A tryptophan set between two cysteines, in the sequence motif Cys-Pro-Trp-Cys, marks the site on this glutaredoxin domain-containing protein. The binder is a nanobody. Every structure and binding outcome here is a computed prediction, with no experimental measurement behind it.

Target sequence: MKVKVYSTEWCPWCTKVKEWLKENKVKFEEKNVGEDQKAAIEMIEKTGQRGVPVTIYTDKKGKENVIIGYNVAELEKIKG

Starting nanobody: DVQLVESGGGLVQAGGSLRLSCAASGFTFSKSAMYWGRQAPGKGREWVSGIDYDGDSTAYASSVKGRFTISRDNAKNTLYLQMNNLKPEDTALYYCVKDKLDNLDLVKLSPEYNYWGQGTQVTVSS

Predicted starting complex, target first:
């Protein structure tokens, strides 16, 4: 399973998402869209979203799933 | 026009408490996430705490977690920061902050994309 979090440095809700992932022992890659223009374009192209946090996870079937914002009910779906 | 007016700062001894207020106008306060930021002498601006539009979710920087409490009163268009057990390193100009985007679930944060008040000074002596 692959988990990617798009974030910025000044983002309290990004911090909440990352804290949840760490507490639940979910490994993730972080893309800072405030410093990485390619990551910002990637986020917009994949999800249509211009704001953070955005979490993309690839499930066991290879399907990409998008979670918008800090939403625990949606984050729980990463665990299956 | 968005207006954010902070108050409640002052000089306080270490271990003391202060309560900051931010009077907000020019937007639908009850639909907007709100934040406190600060800038210590000689340092860049940093975030302190955030609260969602209805207050159900809050976030704190690690340096203030357990000591500061963010809250809001949507009927009065007012944001609050209760600061307890203050330390000299909390000395800073404290700002009320609104995201320029009105998306309640998303925050695109940079200094260029947020509205900041003029700030209220908090000085903590040892």
């Amino acid at each position: 399973m692959k988990v990617k979090v798009y974030s910025t440095e000044w983002c309290p809700w990004c911090t909440k998402v990352k804290e949840w992932l760490k507490e639940n022992k979910v490994k993730f890659e972080e893309k800072n869209v405030g410093e990485d223009q390619k990551a910002a374009i990637e986020m917009i192209e994949k999800t249509g979203q211009r704001g953070v946090p955005v979490t993309i996870y690839t499930d066991k079937k290879g399907k990409e799933n998008v979670i918008i914002g800090y939403n625990v009910a949606e984050l729980e779906k990463i665990k299956g | 026009d968005v207006q954010l007016v902070e108050s409640g700062g002052g000089l306080v001894q270490a271990g003391g408490s202060l309560r900051l207020s931010c009077a907000a106008s020019g937007f639908t306060f009850s639909k907007s996430a709100m934040y406190w930021g600060r800038q210590a002498p000689g340092k860049g601006r940093e975030w302190v705490s955030g609260i969602d539009y209805d207050g159900d979710s809050t976030a704190y920087a690690s340096s203030v977690k357990g000591r500061f409490t963010i809250s809001r009163d949507n009927a009065k268009n007012t944001l609050y920061l209760q600061m307890n057990n203050l330390k000299p390193e909390d000395t800073a100009l404290y700002y009320c902050v609104k995201d320029k985007l009105d998306n309640l679930d998303l925050v695109k944060l940079s200094p260029e994309y947020n509205y900041w008040g003029q700030g209220t000074q908090v000085t903590v002596s040892s």

Numbering is sequential along each chain and follows no antibody scheme. Residues belong to the binder unless marked as the target's.

At the start, that tryptophan, target W13, lies against Y35, D52, S57, A59 and V107, while target W10 meets Y35, W47, V97 and W116. In CDR3, L106 rests on target G51, V52 and I68, and V107 shares a backbone hydrogen bond with target V52. Each candidate is made from the best design so far, called the parent, and compared with it.

How does the G50F and L109F candidate bind the target compared with the parent?

It is predicted to bind far more weakly. In the parent, G50 in CDR2 only grazes target W13, and L109 in CDR3 only grazes target T8. With two phenylalanines, no reliable bound arrangement emerges. One or both rings may lack room, but there are no new contacts to confirm this.

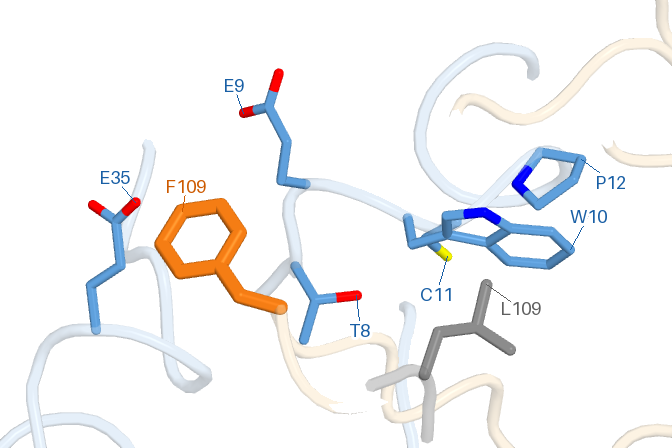
L109F is overlaid on the parent's pose near target T8, W10 and E35, with the old side chain gray, the new one orange and target residues blue. In every panel, a dashed line is a polar contact in that particular model; the text goes by what most predictions agree on, which may be fewer bonds.

If D105G and K108Y went into the binder, would the complex be more or less stable?

Much more stable, as modelled, and this candidate becomes the parent. In CDR3, D105 only brushes target I68, G69 and Y70, whereas G105 forms a backbone hydrogen bond with target Y70. Y108 lies against target R50, replacing the lysine's faint contacts with target G51 and V52.

The binder also repositions: A33 meets target W13, G50 bonds backbone to backbone with target W10, and D52 forms a salt bridge with target K16, while Y35 and W47 give up some packing. Glycine may let the loop approach more closely, and aromatic rings pair well with arginine, but neither mutation can be credited alone.

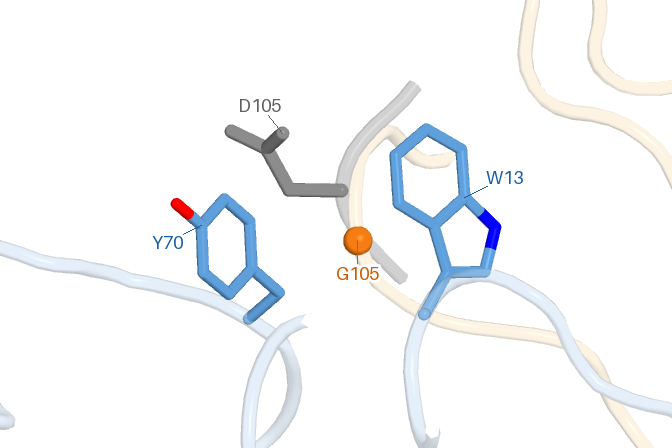
D105G is shown near target W13 and Y70, with the old binder laid onto the new pose.

Do Y35L and G105P disrupt the binder's association with the target?

Yes, predicted association is severely disrupted. L35 in CDR1 still touches target W10 and P12 but cannot make the tyrosine's hydrogen bond to target W13. P105 keeps the backbone bond and adds packing against target W13 and Y70. However, the binder shifts, losing the G50 bond and D52 salt bridge, which may outweigh the added packing.

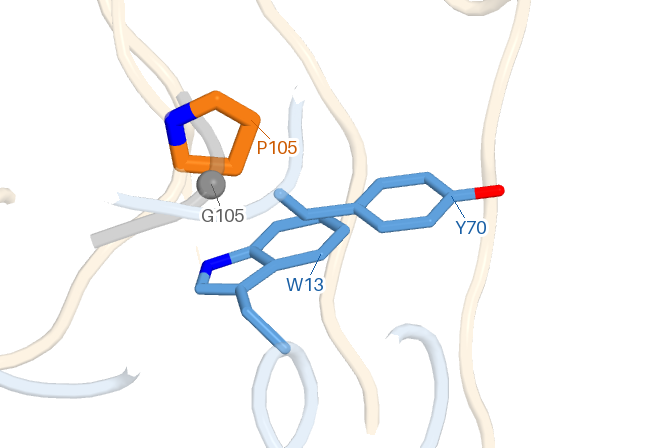
G105P is shown beside target W13 and Y70.

How does binding with A33V and Y35F compare with the parent's?

It is expected to be weaker. In CDR1, V33 contacts target W13 as alanine does, and F35 keeps a ring against target W10 and P12. Removing the hydroxyl removes the hydrogen bond to target W13, and D52 also stops packing on that residue. Either loss, or the valine's bulk, could be responsible.

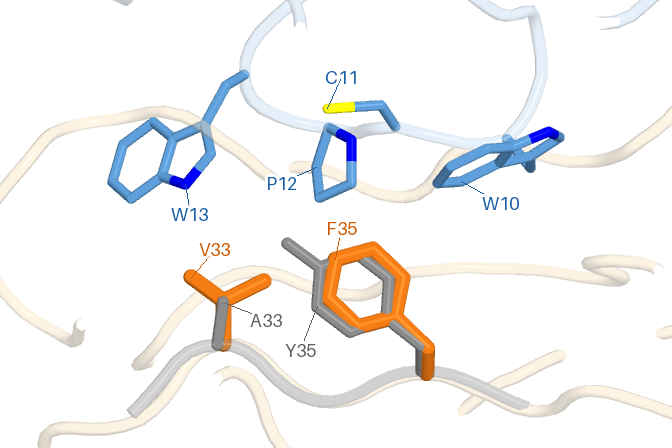
Y35F and A33V appear with target W10, C11, P12 and W13.

Would A33P and Y108Q make the complex more or less stable?

Less stable, by prediction. P33 loses the alanine's contact with target W13, and Q108 only skims target R50 and G51, where tyrosine rests against the arginine. As the binder moves, Y35 trades target W10 and P12 for packing on target W13, and the G50 backbone bond breaks. Both mutations seem to remove supports for the parent's orientation.

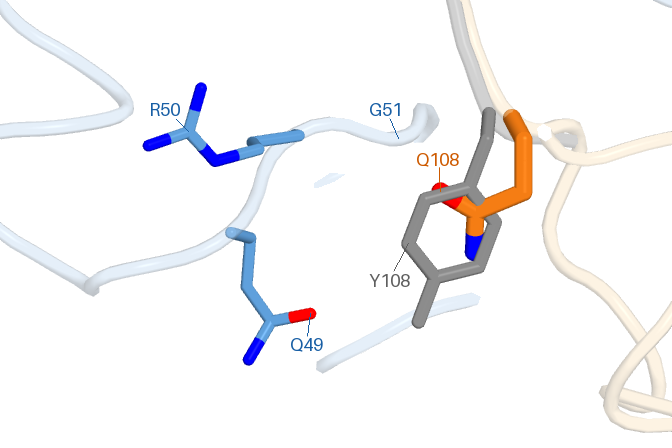
Y108Q is shown near target Q49, R50 and G51.

Do Y53P and N103D disrupt association with the target?

No, association is predicted to improve, and both mutations are carried forward. P53 in CDR2 lies against target W13, as the tyrosine does, and position 103 in CDR3 makes no lasting target contact before or after. The contacts do not explain the gain, though proline might stiffen its loop.

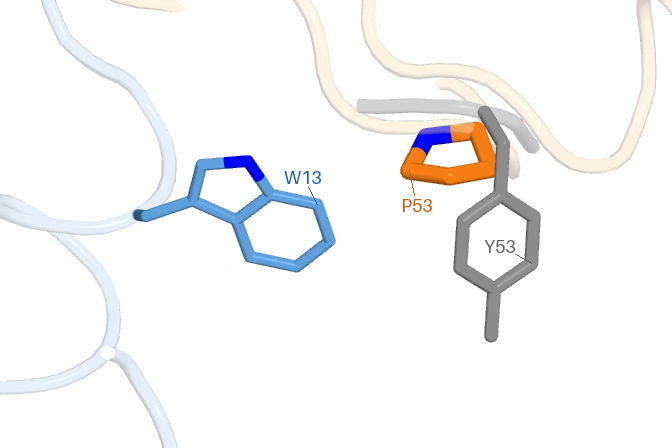
Y53P is shown beside target W13.

How does the I51E and Y108K candidate bind relative to the parent?

Its computed binding is far weaker. Position 51 in CDR2 exchanges a faint contact with target P12 for one with target W13. Y108 only brushes target Q49, R50 and G51 in this parent, and lysine is similarly loose. The larger changes are indirect: the binder shifts, losing the G50 bond, the D52 salt bridge and Y35's packing on target W10. The new charges may disturb the loops or their placement.

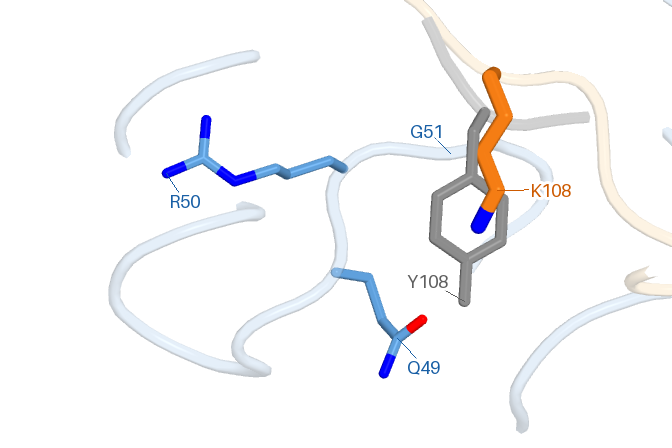
Y108K appears with target Q49, R50 and G51.

With G105M and V107S in the binder, would the complex be more or less stable?

Much less stable, as modelled. M105 loses the backbone bond to target Y70 and just reaches target V52. V107 covers target W10 and C11 and bonds to the backbone of target V52, whereas the small, polar serine merely grazes target W10. Losing both CDR3 attachments plausibly explains why the binder slips.

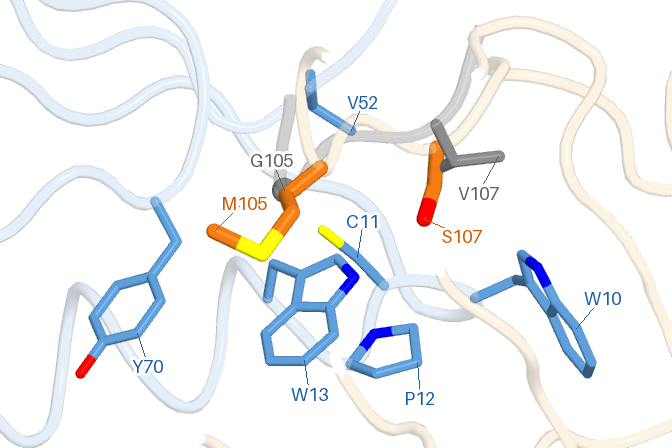
G105M and V107S are shown among target W10, C11, V52 and Y70.

Do Y35R and D52E disrupt the binder's association?

Yes, predicted association suffers greatly, and no dependable pose is found. In the parent, Y35 sits on target W10 and P12 and hydrogen-bonds to target W13, while D52 touches target W13 and pairs with target K16. Arginine brings charge to a largely nonpolar patch, and glutamate lengthens the acid's reach, so either might spoil the fit.

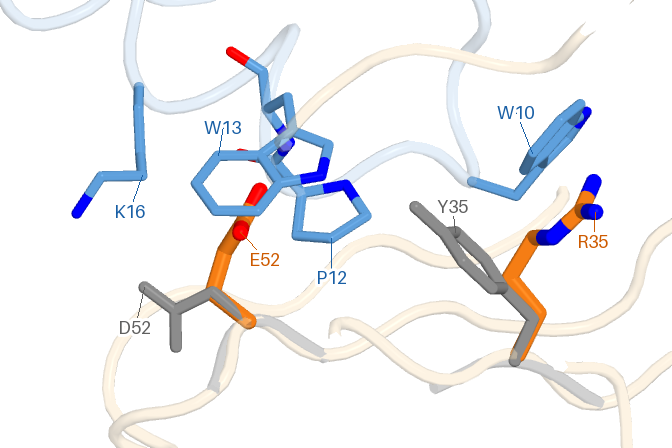
Y35R and D52E are overlaid on the parent's pose near target W10, P12, W13 and K16.

How tightly does the P53Y and S57Y candidate bind compared with the parent?

It is predicted to bind more weakly. Position 53 keeps its contact with target W13. In CDR2, Y57 still touches target K16 and reaches target E19, but gives up the serine's hydrogen bond to the backbone of target P12. D52 also leaves target W13. Two large rings may crowd this loop.

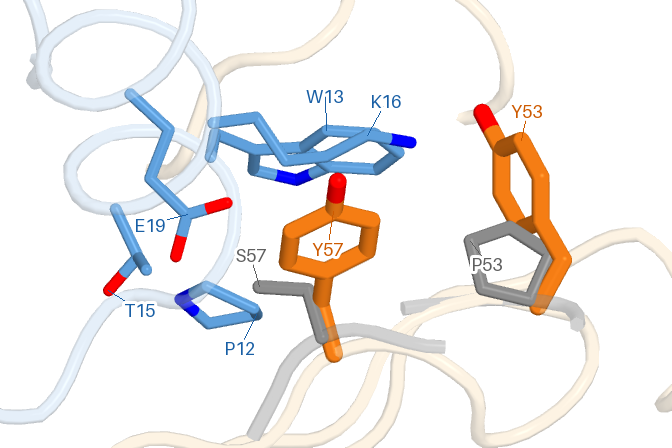
S57Y and P53Y appear with target P12, W13, K16 and E19.

If P53Y and G105F were introduced, would the complex gain or lose stability?

It is expected to lose a great deal. F105 touches target I68 but forfeits the backbone bond to target Y70, and Y53 here has no stable contact. The binder moves, separating A33 from target W13 and breaking Y35's packing and G50's bond at target W10. A ring may not fit where the glycine sits.

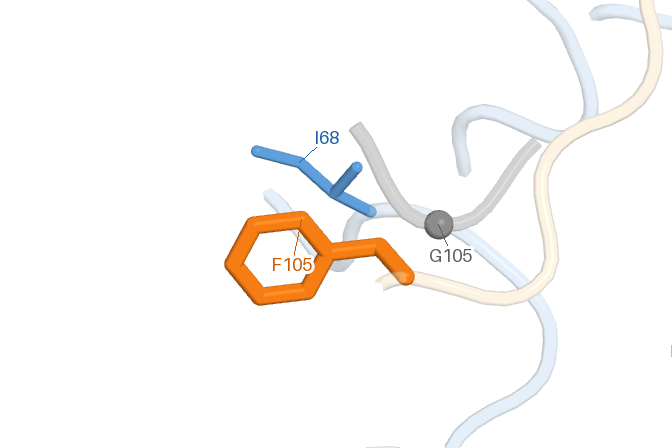
G105F is shown near target I68, with the old binder laid onto the new pose.

Do A59V and Y108V disrupt association with the target?

Yes, severely, according to the prediction. A59 in CDR2 lies on target W10 and C11, whereas V59 meets target P12, W13, T15 and K16. V108 leaves the area of target R50 for target W10, C11 and P12, and bonds to the backbone of target V52. These contacts look productive, but they belong to a displaced binder that has lost the G50 bond and A33's packing on target W13. That arrangement is apparently poorer overall.

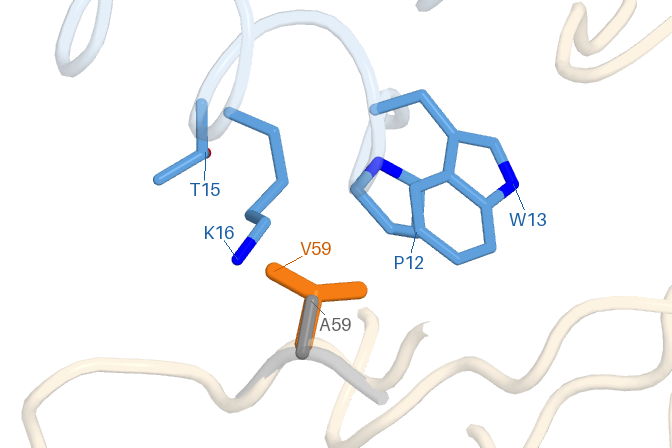
A59V is shown near target P12, W13, T15 and K16, with the old binder laid onto the new pose.

How does the S57I and G105L candidate bind compared with the parent?

Modelled binding is far weaker. I57 moves from target P12 and K16 to target W13 and Y70. L105 packs on that same pair while keeping its backbone bond. Meanwhile A33 loses target W13, and Y35's packing and G50's bond at target W10 disappear. The new hydrophobic contacts seem to come at the expense of more useful ones.

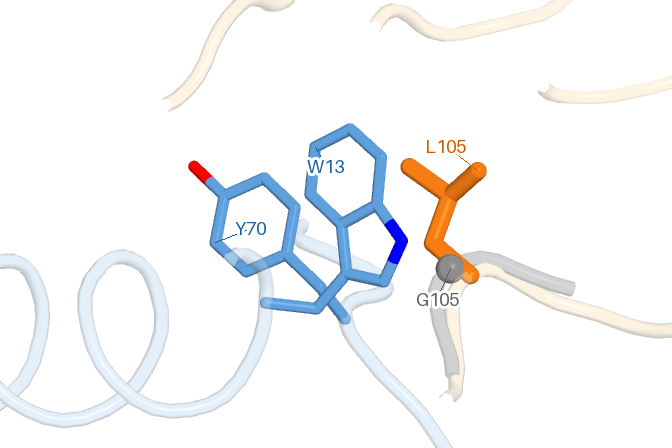
G105L appears beside target W13 and Y70.

Would Y35W and L106Y leave the complex more or less stable?

Far less stable, by prediction. Y106 keeps the leucine's packing on target G51, I68 and G69, adding hydrogen bonds to target Q49 and the backbone of target R50 and G51. W35, however, rests on target P12 and W13 without the tyrosine's hydrogen bond or its contact with target W10, and S57 loses its bond to target P12. Disturbance around the bulkier ring may outweigh the CDR3 gains.

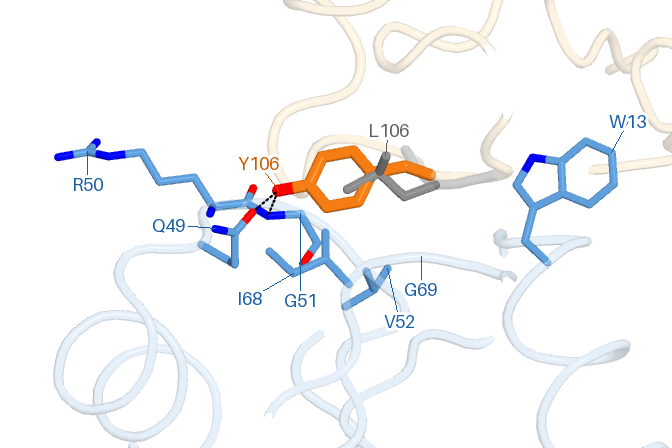
L106Y is shown among target Q49, R50, G51, I68 and G69.

Do G105N and V107F disrupt the binder's association?

Yes, computed association weakens. Both backbone bonds survive. N105 adds packing on target W13 and Y70 and a further hydrogen bond to the latter, while F107 adds packing on target V52. Yet Y35 and L109 both lose target W10, suggesting that the larger side chains displace useful neighbours.

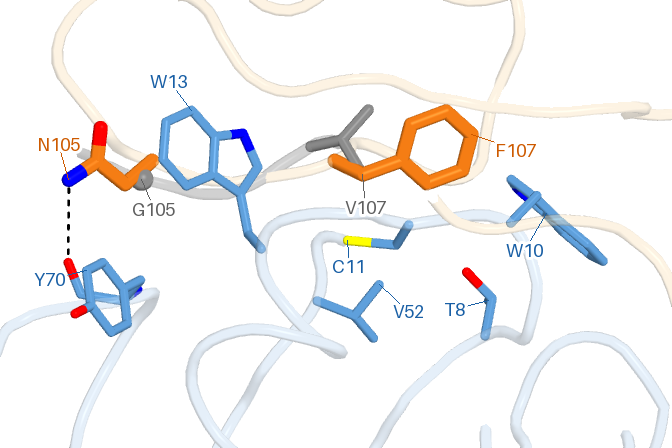
V107F and G105N appear with target W10, C11, W13, V52 and Y70.

How does binding with S57V and L106M compare with the parent's?

It is predicted to be tighter, and this candidate becomes the parent. V57 exchanges the serine's hydrogen bond for packing along target P12, T15 and K16. M106 stays on target G51 and I68 but releases target G69, and D52 stops packing on target W13. A compact nonpolar group may suit the helix surface, though the flexible methionine could also contribute.

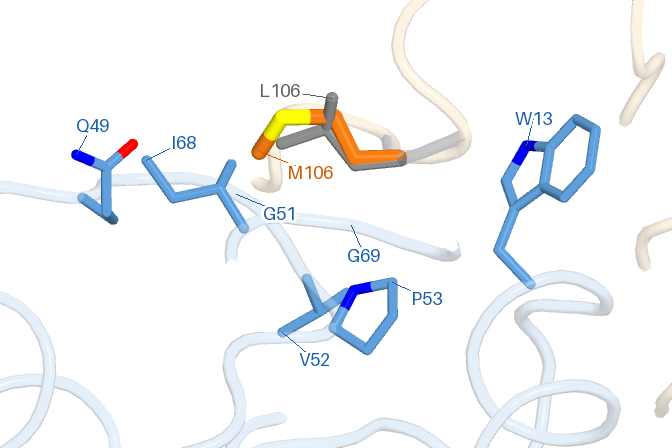
L106M is shown near target G51, V52, I68 and G69.

If G50M and G105D went into the binder, would the complex be more or less stable?

Much less stable, as computed, with no trustworthy bound structure. The parent's two glycines make backbone bonds to target W10 and Y70, respectively. Side chains could obstruct such close approaches, although no new contacts are available to show which one matters.

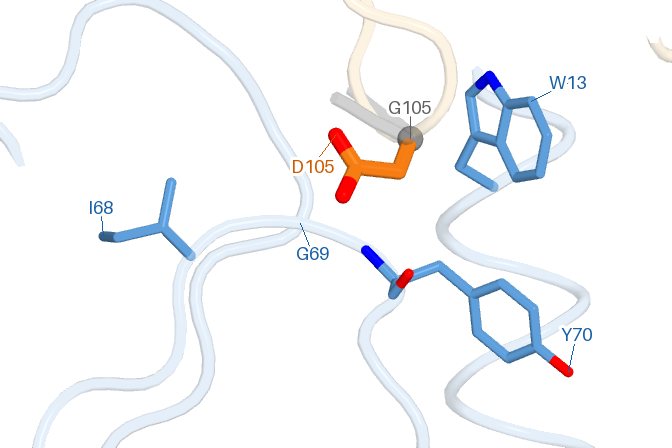
G105D is shown with target W13, I68, G69 and Y70.

Do Y35I and G105N disrupt association with the target?

Yes, predicted association falls sharply. Locally little changes: I35 still touches target W10 and P12, and N105 retains the backbone bond to target Y70. But the binder shifts, bringing W47 against target E9, P12 and T15 while losing the G50 bond, the D52 salt bridge and P53's contact with target W13. This rearrangement probably carries the cost.

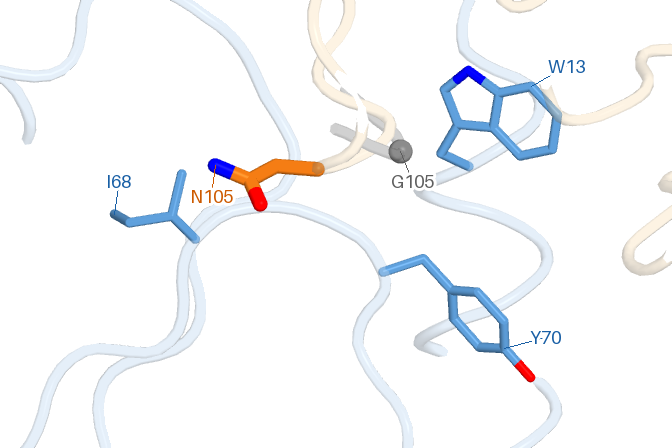
G105N appears near target W13, I68 and Y70.

How does the G50I and V107Y candidate bind relative to the parent?

It is expected to bind far more weakly, and its placement on the target is uncertain. In the parent, both positions meet target W10, G50 through its backbone and V107 through packing that extends to target C11. Enlarging both may leave too little space for the tryptophan.

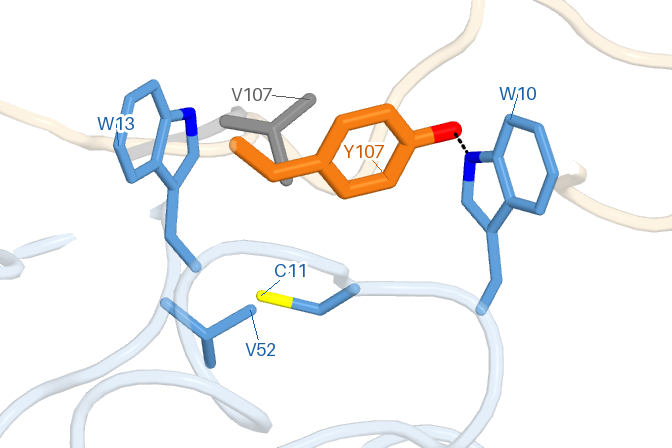
V107Y is shown with target W10, C11, W13 and V52.

The best design overall is the S57V and L106M candidate, which also carries D105G, K108Y, Y53P and N103D. It is predicted to bind far better than the starting nanobody, through a confidently modelled interface.

Final sequence: DVQLVESGGGLVQAGGSLRLSCAASGFTFSKSAMYWGRQAPGKGREWVSGIDPDGDVTAYASSVKGRFTISRDNAKNTLYLQMNNLKPEDTALYYCVKDKLDDLGMVYLSPEYNYWGQGTQVTVSS

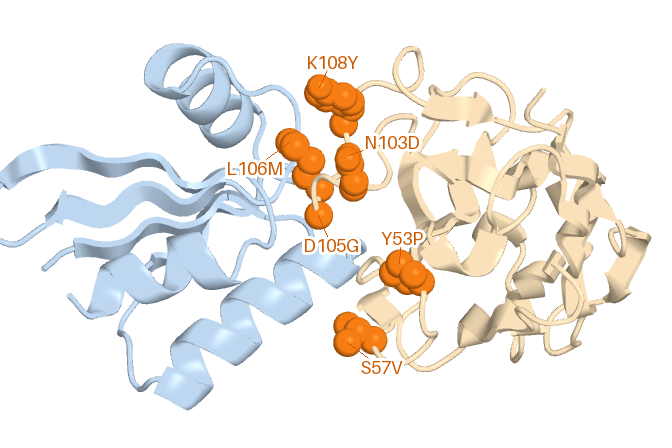
The whole final complex shows the target in pale blue, the binder in pale orange and side chains that differ from the start as orange spheres.

The predictions favor a binder that surrounds target W10 while pairing its own backbone with the target's. Y35, W47, A59, V107 and L109 pack around that tryptophan, and A33 and P53 meet target W13. Backbone bonds join G50 to target W10, Y60 to target E9, G105 to target Y70, V107 to target V52 and L109 to target R50.

Because mutations come in pairs, individual preferences remain inferences. The favored pattern is glycine at 50 and 105, tyrosine at 35, alanine at 33 and 59, and compact nonpolar residues at 53, 57 and 107. It also includes aspartate at 52 facing target K16, a flexible hydrophobic chain at 106 over target G51 and I68, and tyrosine at 108 beside target R50. The predictions argue against replacing either glycine, Y35 or Y108, and against adding bulk that wins local contacts while loosening the fit around target W10.